Designing a minibinder for a bacterial GST N-terminal domain-containing protein

A methionine, with its flexible, sulfur-bearing side chain, projects from a glutamate-rich helix on the target, a bacterial GST N-terminal domain-containing protein. Other hydrophobic residues lie beside it, and another part of the site is rich in lysine and arginine. All structures and outcomes here are computed predictions, and no binding has been measured.

Target sequence: MDLKVYYSHKPFWRAEVLRVSLFIGGIAFDDVRITMEEFEEVILTGKLRKSITIPFHQLPVLEVDGEIIGQTAGIARYCGKLSNLYPKDDLLASKVDQIIDTATDITNLVSPTVREKDKNIKRKMREKLTNKLLPRWFTYLEKILEKNKHSNWFVDNKMSIADIAIWRLLGWFKSGILEGVPTDISESYPKLNNIHTEVQKHPKVQEWMLKTYGKEI

Starting minibinder, 90 residues: GKMEKRAAEIALEVVQYFAEENGLDIETFNLVFNEVEEELDEKGTLLDKEELVELFREIAKKYFDKEMVDYIVKGFEFAFNLAMEVLKQQ

The two are predicted to dock like this:
Amino acid sequence: MDLKVYYSHKPFWRAEVLRVSLFIGGIAFDDVRITMEEFEEVILTGKLRKSITIPFHQLPVLEVDGEIIGQTAGIARYCGKLSNLYPKDDLLASKVDQIIDTATDITNLVSPTVREKDKNIKRKMREKLTNKLLPRWFTYLEKILEKNKHSNWFVDNKMSIADIAIWRLLGWFKSGILEGVPTDISESYPKLNNIHTEVQKHPKVQEWMLKTYGKEI
Amino acid sequence: GKMEKRAAEIALEVVQYFAEENGLDIETFNLVFNEVEEELDEKGTLLDKEELVELFREIAKKYFDKEMVDYIVKGFEFAFNLAMEVLKQQ
């Protein structure tokens, strides 16, 4: 089975959930880091390297024996199944899926503020994120974790793609790239913040970061 | 002309999207993009490709060092050429 993950060099949750889950599972794959021109080609034409069709003109995509699959949640489930990081039980699988969908929802709350060109409007949008929207959603996630007693993970007592996705989503906030959003915003949510800690310290995740980036991300 | 102006507008949007997705200094990029958009609105239909690329370069130089200017101008010109190809098929 020939697996290729196509994305930029950025360790964003949408791609890292794929890359890291495959790496943890010992699944061989090509980690294809595209150029600016290749990204532009995808956005403008839906093609990569003039030949690979990218169905939604967006990355990441997974290539499986020449077949291209788009959309992060579906690809993450596929990678999670291959890597034993996705439950076989349907109810537990749905609990993983709801966390992946939540990562998308939170991303969609943040991304408009990144695109906003007016500094005053952007500042007010970032204030709403910091004071209202992120605390609301982090509270929801915290309560889910509180109900999953005796576990360090979102679902059952085993790490899954849900935990990996949230690890890098929180990494986005911790990076400092989102001006006006505190880098410690998740620290008021001890179980949620512990997801980041537990995934970050995982031996295979540490190995991945040092191998791929030469440092912790 | 009109097609070139439209291609420049598309290229600008794509370069902005790239900057956002790759964690480049989006606040500084937005200053460049706002200034370029203003110039395109005023006189974009009067400019050919070379003039549009030069417009982008001259504005980018106000905010970025030479290495970054060369990088993003290359991206802008590449996106412009692809946008022209797409527009000609319509």
């Amino acid at each position: 089975m020939d697996l290729k993950v196509y994305y930029s060099h950025k360790p964003f949750w949408r791609a890292e959930v794929l890359r890291v889950s495959l790496f943890i599972g010992g699944i061989a794959f090509d980690d294809v880091r595209i150029t600016m021109e290749e990204f532009e080609e995808v956005i403008l034409t839906g093609k990569l390297r003039k030949s690979i069709t990218i169905p939604f003109h967006q990355l990441p995509v997974l290539e499986v024996d020449g077949e291209i699959i788009g959309q992060t949640a579906g690809i993450a489930r596929y990678c999670g199944k291959l890597s034993n990081l996705y439950p076989k039980d349907d109810l537990l699988a749905s609990k993983v899926d709801q966390i992946i969908d939540t990562a998308t929802d939170i991303t969609n709350l943040v991304s408009p503020t990144v695109r906003e060109k007016d500094k005053n409007i952007k500042r007010k949008m970032r204030e709403k994120l910091t004071n209202k929207l992120l605390p609301r959603w982090f509270t929801y996630l915290e309560k889910i974790l509180e109900k999953n007693k005796h576990s360090n993970w979102f679902v059952d007592n085993k790490m899954s793609i849900a935990d990996i996705a949230i690890w890098r989503l929180l990494g986005w906030f911790k990076s400092g790239i989102l001006e006006g959003v505190p880098t410690d915003i998740s620290e008021s949510y001890p179980k949620l913040n512990n997801i980041h800690t537990e995934v970050q310290k995982h031996p295979k995740v540490q190995e991945w970061m040092l191998k791929t980036y030469g440092k912790e991300i | 002309g009109k097609m070139e102006k439209r291609a420049a507008e598309i290229a600008l949007e794509v370069v902005q999207y790239f900057a956002e997705e790759n964690g480049l200094d989006i606040e500084t990029f937005n200053l460049v993009f706002n200034e370029v958009e203003e110039e395109l609105d005023e006189k974009g239909t009067l400019l050919d490709k070379e003039e549009l690329v030069e417009l982008f370069r001259e504005i980018a130089k106000k905010y970025f060092d030479k290495e970054m200017v060369d990088y993003i101008v290359k991206g802008f010109e590449f996106a412009f050429n692809l946008a022209m190809e797409v527009l000609k098929q319509q």

At the start, the binder's first helix lies across target Met36, Phe39, Ile43 and Leu44. Its second helix faces target Val114 and Lys117, and its fourth meets target Glu37 and Glu41. Every replacement is in the binder, and each mutant is compared with the baseline, the best design so far.

What does Gly23→Asp + Leu31→Glu do? It is expected to enhance affinity, and both replacements enter the baseline. Gly23, in a binder loop, only grazes target Lys10 and Ile177, whereas aspartate rests against both and forms a salt bridge with the lysine. In the second helix, Leu31 has no steady partner, but glutamate pairs with target Lys119. Matching charges plausibly explain the gain, though neither replacement is tested alone.

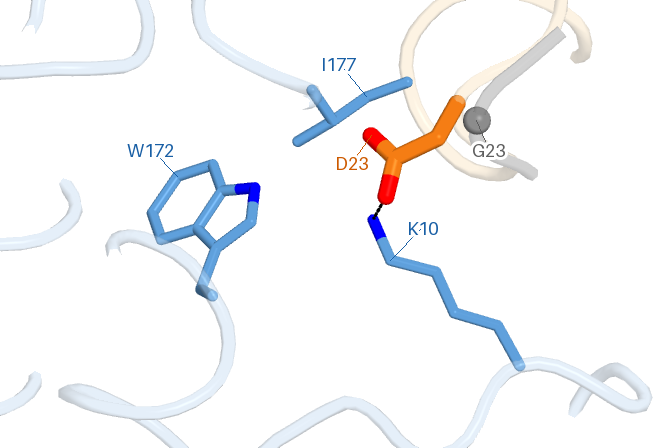
Gly23→Asp near target Lys10, Trp172 and Ile177, with the old residue gray, the new one orange and the target's residues blue. The close-ups each come from a single predicted structure, whose polar contacts are dashed; the text counts only contacts that most of the models share.

How does Phe18→Trp + Phe78→Asn fare? This mutant is superior by the score and becomes the baseline. In the first helix, tryptophan keeps phenylalanine's contacts with target Met36 and Phe39, and its larger ring also reaches target Ser8 and Thr35. In the fourth helix, asparagine stays against target Glu37 and adds a hydrogen bond to target Glu40. The wider ring, the polar group among acids, or both may be responsible.

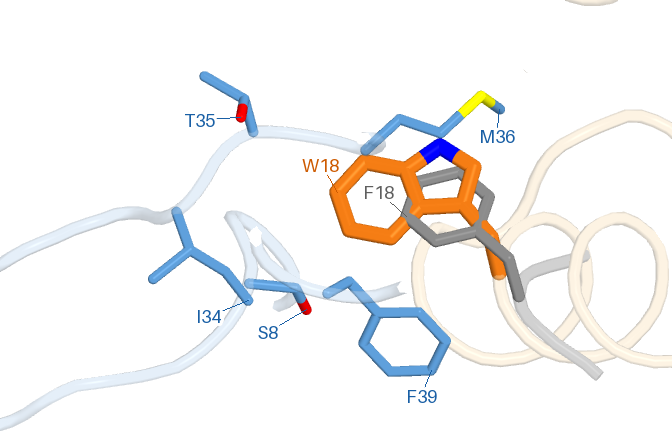
Phe18→Trp with target Ser8, Ile34, Thr35, Met36 and Phe39.

What follows from Val14→Pro + Leu82→Phe? The pair is predicted to destabilize the complex and is dropped. Like valine, proline touches target Glu40, Ile43 and Leu44. Phenylalanine in the fourth helix extends leucine's reach to target Glu37 and Thr45. However, the hydrogen bonds from binder Tyr17 to target Gln58 and from binder Asn78 to target Glu40 disappear. Proline may distort the first helix, or the bulky ring may displace its neighbours.

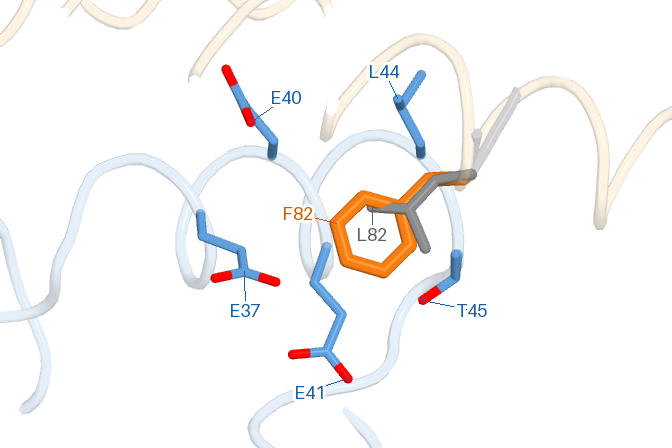
Leu82→Phe with target Glu37, Glu40, Glu41, Leu44 and Thr45.

What about Tyr17→Arg + Asn78→Arg? Predicted affinity is about the same, so the baseline stands. Arg17 retains tyrosine's contacts with target Phe39 and Ile43 but loses the hydrogen bond to target Gln58. Arg78 exchanges asparagine's hydrogen bond to target Glu40 for a salt bridge, while some packing is lost elsewhere. Gains and losses may cancel.

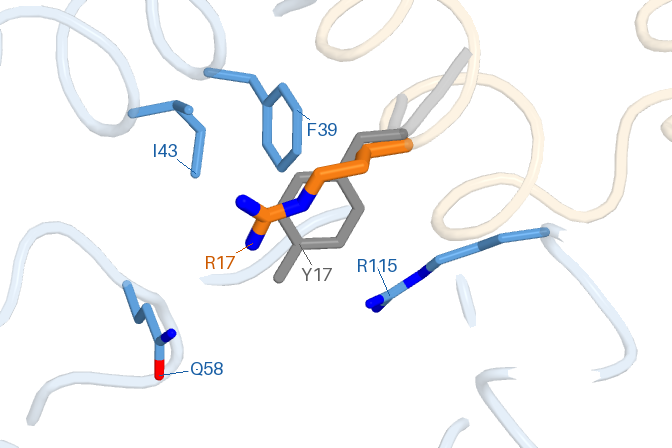
Tyr17→Arg with target Phe39, Ile43, Gln58 and Arg115.

Does Glu31→Tyr make a difference? The predicted effect is neutral, and glutamate stays. Tyrosine gives up the salt bridge with target Lys119 and only brushes that residue. The bridge therefore seems dispensable, perhaps because an ion pair exposed to water often contributes little.

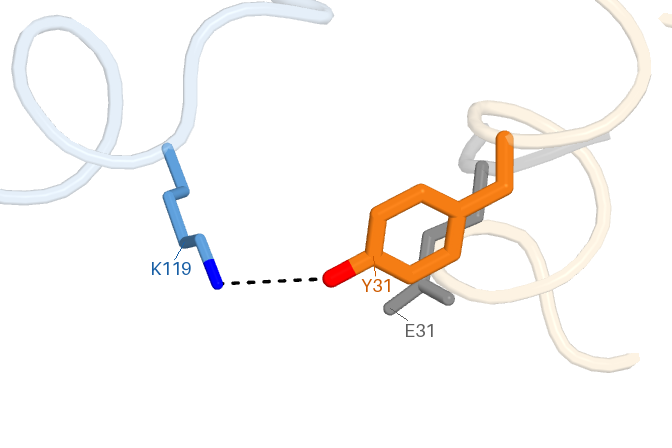
Glu31→Tyr beside target Lys119.

What happens with Val14→Lys? It is expected to reduce affinity greatly and is discarded. Valine sits against target Glu40, Ile43 and Leu44. With lysine, the binder cannot be placed reliably, so there are no new contacts to interpret. A long, charged side chain probably fits poorly against the isoleucine and leucine, even with an acid nearby.

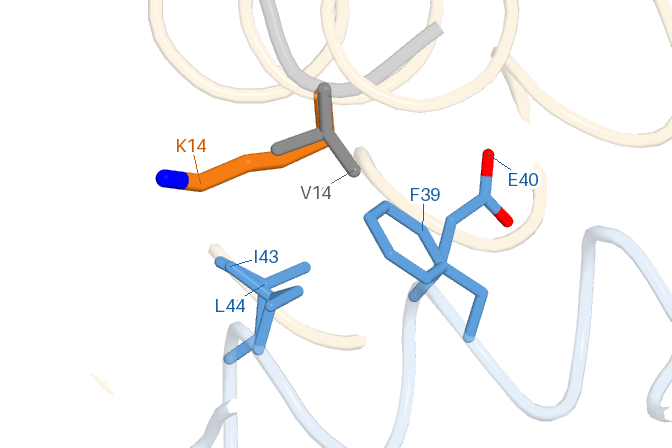
Val14→Lys with target Phe39, Glu40, Ile43 and Leu44.

How does Trp18→Tyr + Glu20→Asn compare? It is about level with the baseline by the score and is not adopted. Tyrosine holds on to target Met36 and Phe39 but lacks tryptophan's reach to target Ser8 and Thr35. Asn20, also in the first helix, remains against target Val114 while losing glutamate's salt bridge to target Arg115. This suggests that the essential job at binder position 18 is one that several aromatic rings can do.

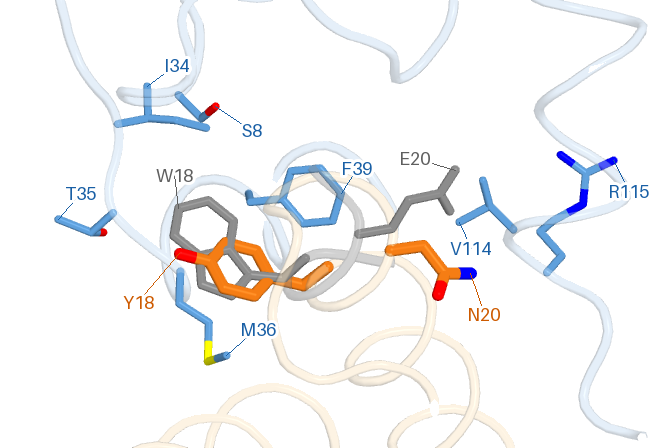
Trp18→Tyr + Glu20→Asn with target Ser8, Thr35, Met36, Phe39, Val114 and Arg115.

And Tyr17→Arg + Asn22→Val? This pair is predicted to stabilize the complex and is carried forward. Arginine again lies along target Phe39 and Ile43 without tyrosine's bond to target Gln58. At the end of the first helix, Asn22 only skims target Ser8, His9 and Lys10, whereas valine settles against the histidine. Binder Glu21 also gains contact with target Tyr7 and a hydrogen bond to target Ser8. Closer seating of this helix end may explain the result, although valine is not tested alone.

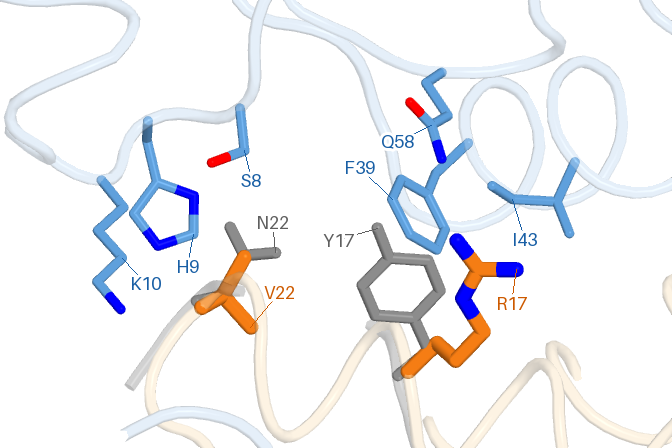
Tyr17→Arg + Asn22→Val with target Ser8, His9, Lys10, Phe39, Ile43 and Gln58.

What is the effect of Phe33→Leu? The predicted effect is negative, so phenylalanine remains. Both side chains touch target Lys117 from the second helix, and the mutant even restores a salt bridge between binder Glu37 and that lysine. The contacts do not explain the decline.

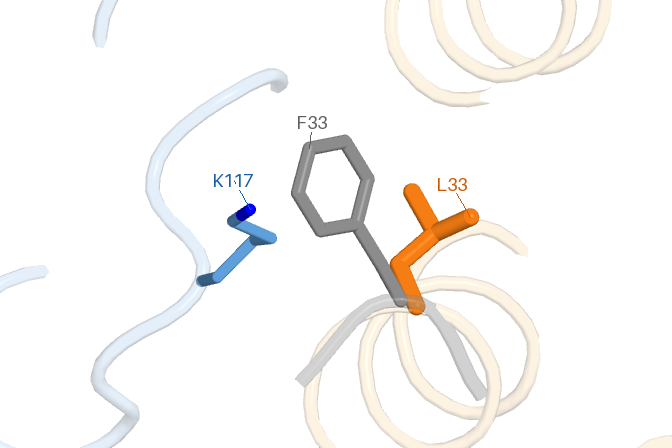
Phe33→Leu beside target Lys117.

Where does Ile26→Val + Tyr71→Phe lead? The mutant is inferior by the score and is set aside. Isoleucine in the second helix rests on target Val114, while the shorter valine makes only glancing contact with target Val114 and Lys122. In the fourth helix, phenylalanine meets target Met36 as tyrosine does. The cost could come from looser packing, the missing hydroxyl, or both.

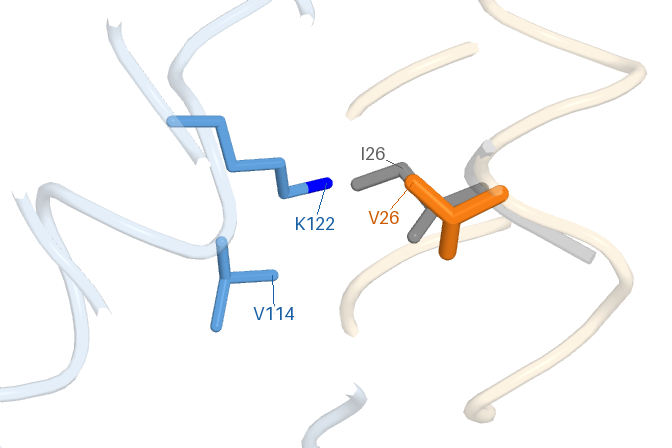
Ile26→Val with target Val114 and Lys122.

What comes of Gln16→Leu + Glu27→Leu? These replacements are expected to reduce affinity, and neither is kept. Gln16 in the first helix forms a hydrogen bond to the backbone of target Arg115, and Glu27 in the second forms a salt bridge with target Lys122. Leucine side chains can make neither, and both end up with only marginal contact. Removing a negative charge near target Glu179 apparently does not make up for this.

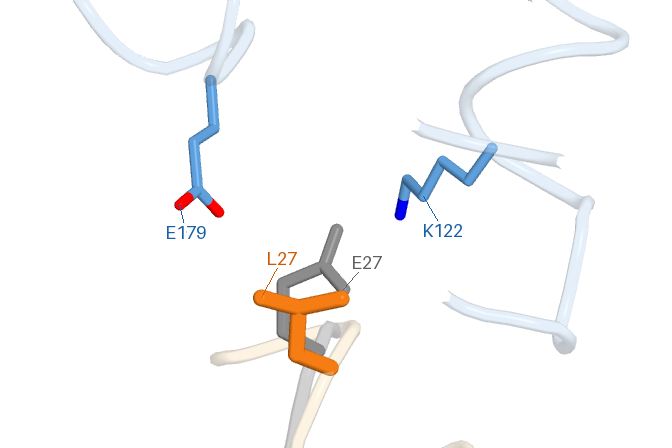
Glu27→Leu with target Lys122 and Glu179.

How does the complex respond to Tyr71→Ile? The replacement is predicted to destabilize it, leaving the baseline unchanged. Tyrosine lies against target Met36, which isoleucine hardly reaches. Other contacts shift as well: binder Val15 now meets the methionine, while binder Asp23 loses target Ile177. Aromatic rings often pair well with methionine, and a short, branched side chain seems a poor substitute here.

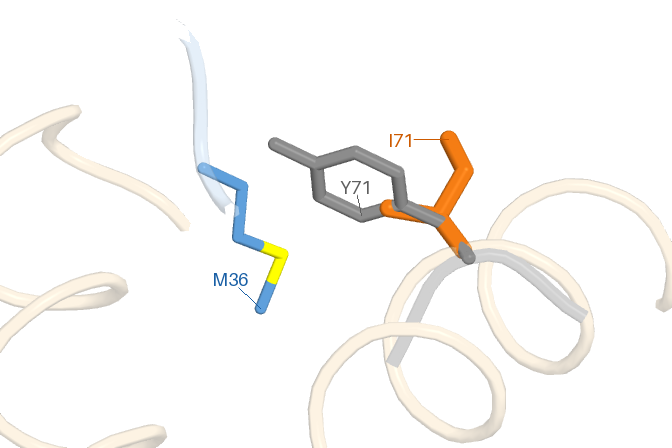
Tyr71→Ile beside target Met36.

What does Arg17→Tyr + Asn78→Thr bring? Its predicted effect is negative, and the baseline holds. Tyrosine keeps the contacts with target Phe39 and Ile43 and recovers its hydrogen bond to target Gln58. Threonine still touches target Glu37 but lacks asparagine's bond to target Glu40, and binder Glu21 loses its bond to target Ser8. Those losses may outweigh the recovered bond, but neither replacement can be singled out.

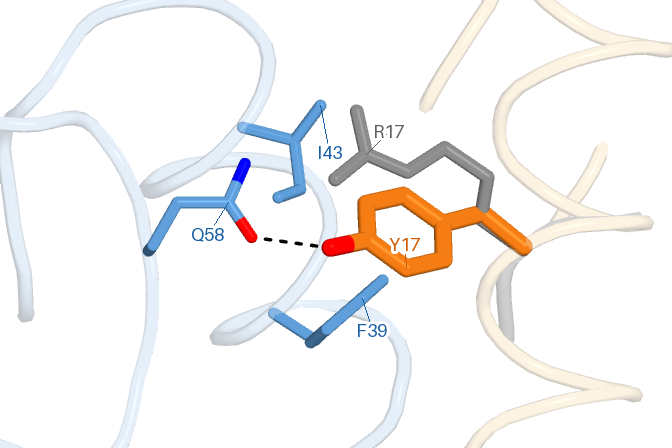
Arg17→Tyr with target Phe39, Ile43 and Gln58.

What does Tyr71→Phe do alone? It is inferior by the score, so tyrosine stays. The ring still meets target Met36, and binder Val15 gains contact there too. The hydroxyl thus appears to matter, for a reason the contacts do not reveal. This replacement could account for the earlier result with Ile26→Val, whose own effect remains unknown.

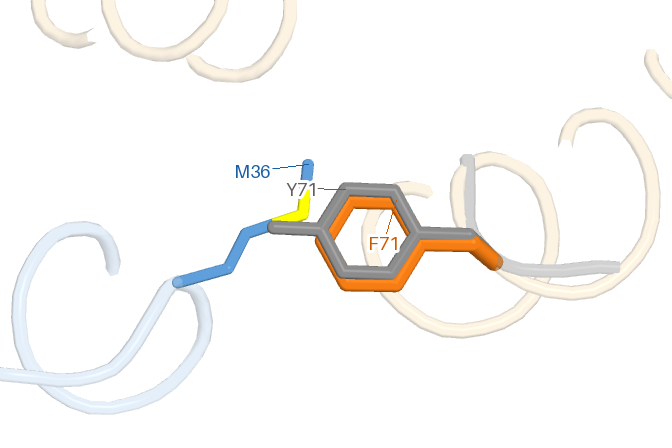
Tyr71→Phe beside target Met36.

How about Glu21→Asp + Gly75→Asn? The pair is predicted to destabilize the complex severely and is rejected. Binder Glu21 forms hydrogen bonds to target Tyr7 and Ser8 and lies against target Phe39. Aspartate has the same charge but is a carbon shorter, and it only grazes target Ser8 and Lys10. In the fourth helix, asparagine presses against target Met36 where glycine makes little contact. Lost reach, crowding near the methionine, or both could be the cause.

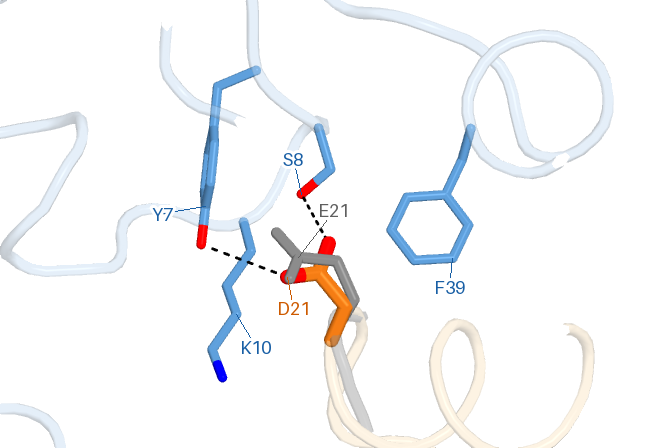
Glu21→Asp with target Tyr7, Ser8, Lys10 and Phe39.

Does Ala19→Phe make a difference? It is expected to enhance affinity and joins the baseline. Neither residue at this first-helix position has steady contact with the target. Elsewhere, binder Glu37 regains its salt bridge with target Lys117, and binder Val14 loses contact with target Ile43. The ring may improve packing within the binder, but the interface contacts offer no clear explanation.

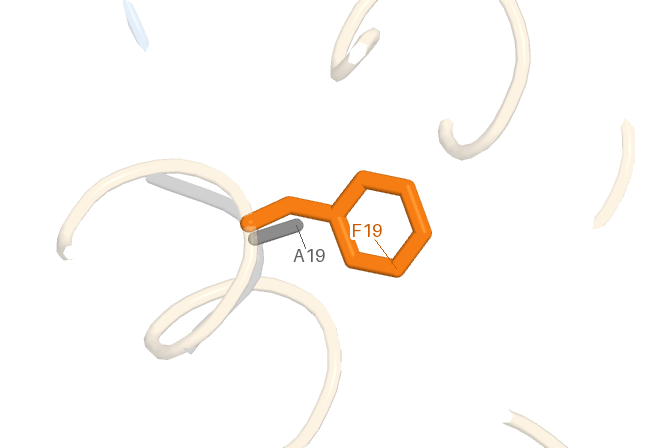
Ala19→Phe, with no target residue close enough to be drawn.

What results from Glu37→Met + Asn81→Asp? Predicted affinity is essentially unchanged, and the baseline is retained. Methionine in the second helix gives up the salt bridge to target Lys117 and finds no lasting partner. Position 81 in the fourth helix has no steady target contact with either side chain. This salt bridge, too, appears to contribute little.

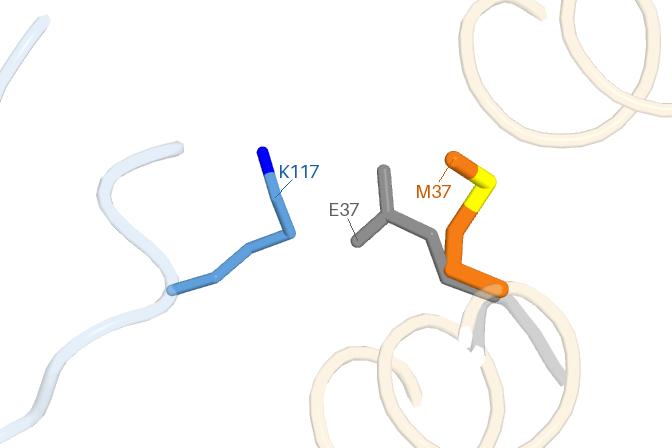
Binder Glu37→Met beside target Lys117.

The best design overall carries Tyr17→Arg + Phe18→Trp + Ala19→Phe + Asn22→Val + Gly23→Asp + Leu31→Glu + Phe78→Asn. It is far superior to the starting design by the score, and its interface is predicted with confidence.

Final sequence: GKMEKRAAEIALEVVQRWFEEVDLDIETFNEVFNEVEEELDEKGTLLDKEELVELFREIAKKYFDKEMVDYIVKGFENAFNLAMEVLKQQ

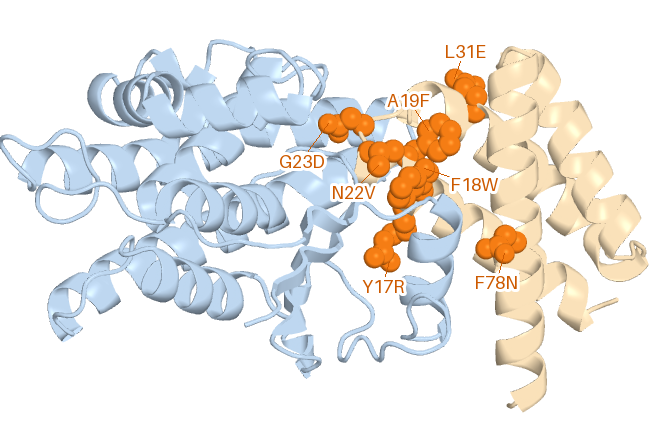
The whole final complex, with the target pale blue, the binder pale orange and the side chains that differ from the start as orange spheres.

What does this target want from a binder? The predictions favor a first helix with a compact hydrophobic residue at position 14, against target Leu44, and an aromatic ring at 18, over target Met36 and Phe39. They also favor glutamate at 21, long enough to reach target Tyr7 and Ser8. Arginine at 17, valine at 22 beside target His9 and aspartate at 23 beside target Lys10 each belong to a favorable pair of replacements, so their individual value is uncertain. Phenylalanine is preferred to alanine at 19, despite having no steady target contact.

In the fourth helix, the predictions favor tyrosine at 71, against target Met36, and probably a side chain at 78 that can bond to target Glu40. In the second, they favor phenylalanine at 33, beside target Lys117, while the salt bridges from binder positions 31 and 37 look optional.

The predictions argue against lysine at binder position 14, leucine at 33, and phenylalanine or isoleucine at 71. On the less direct evidence of paired replacements, they also discourage proline at 14 with a ring at 82, leucines in place of the polar residues at 16 and 27, and especially a shorter acid at 21 with added bulk at 75.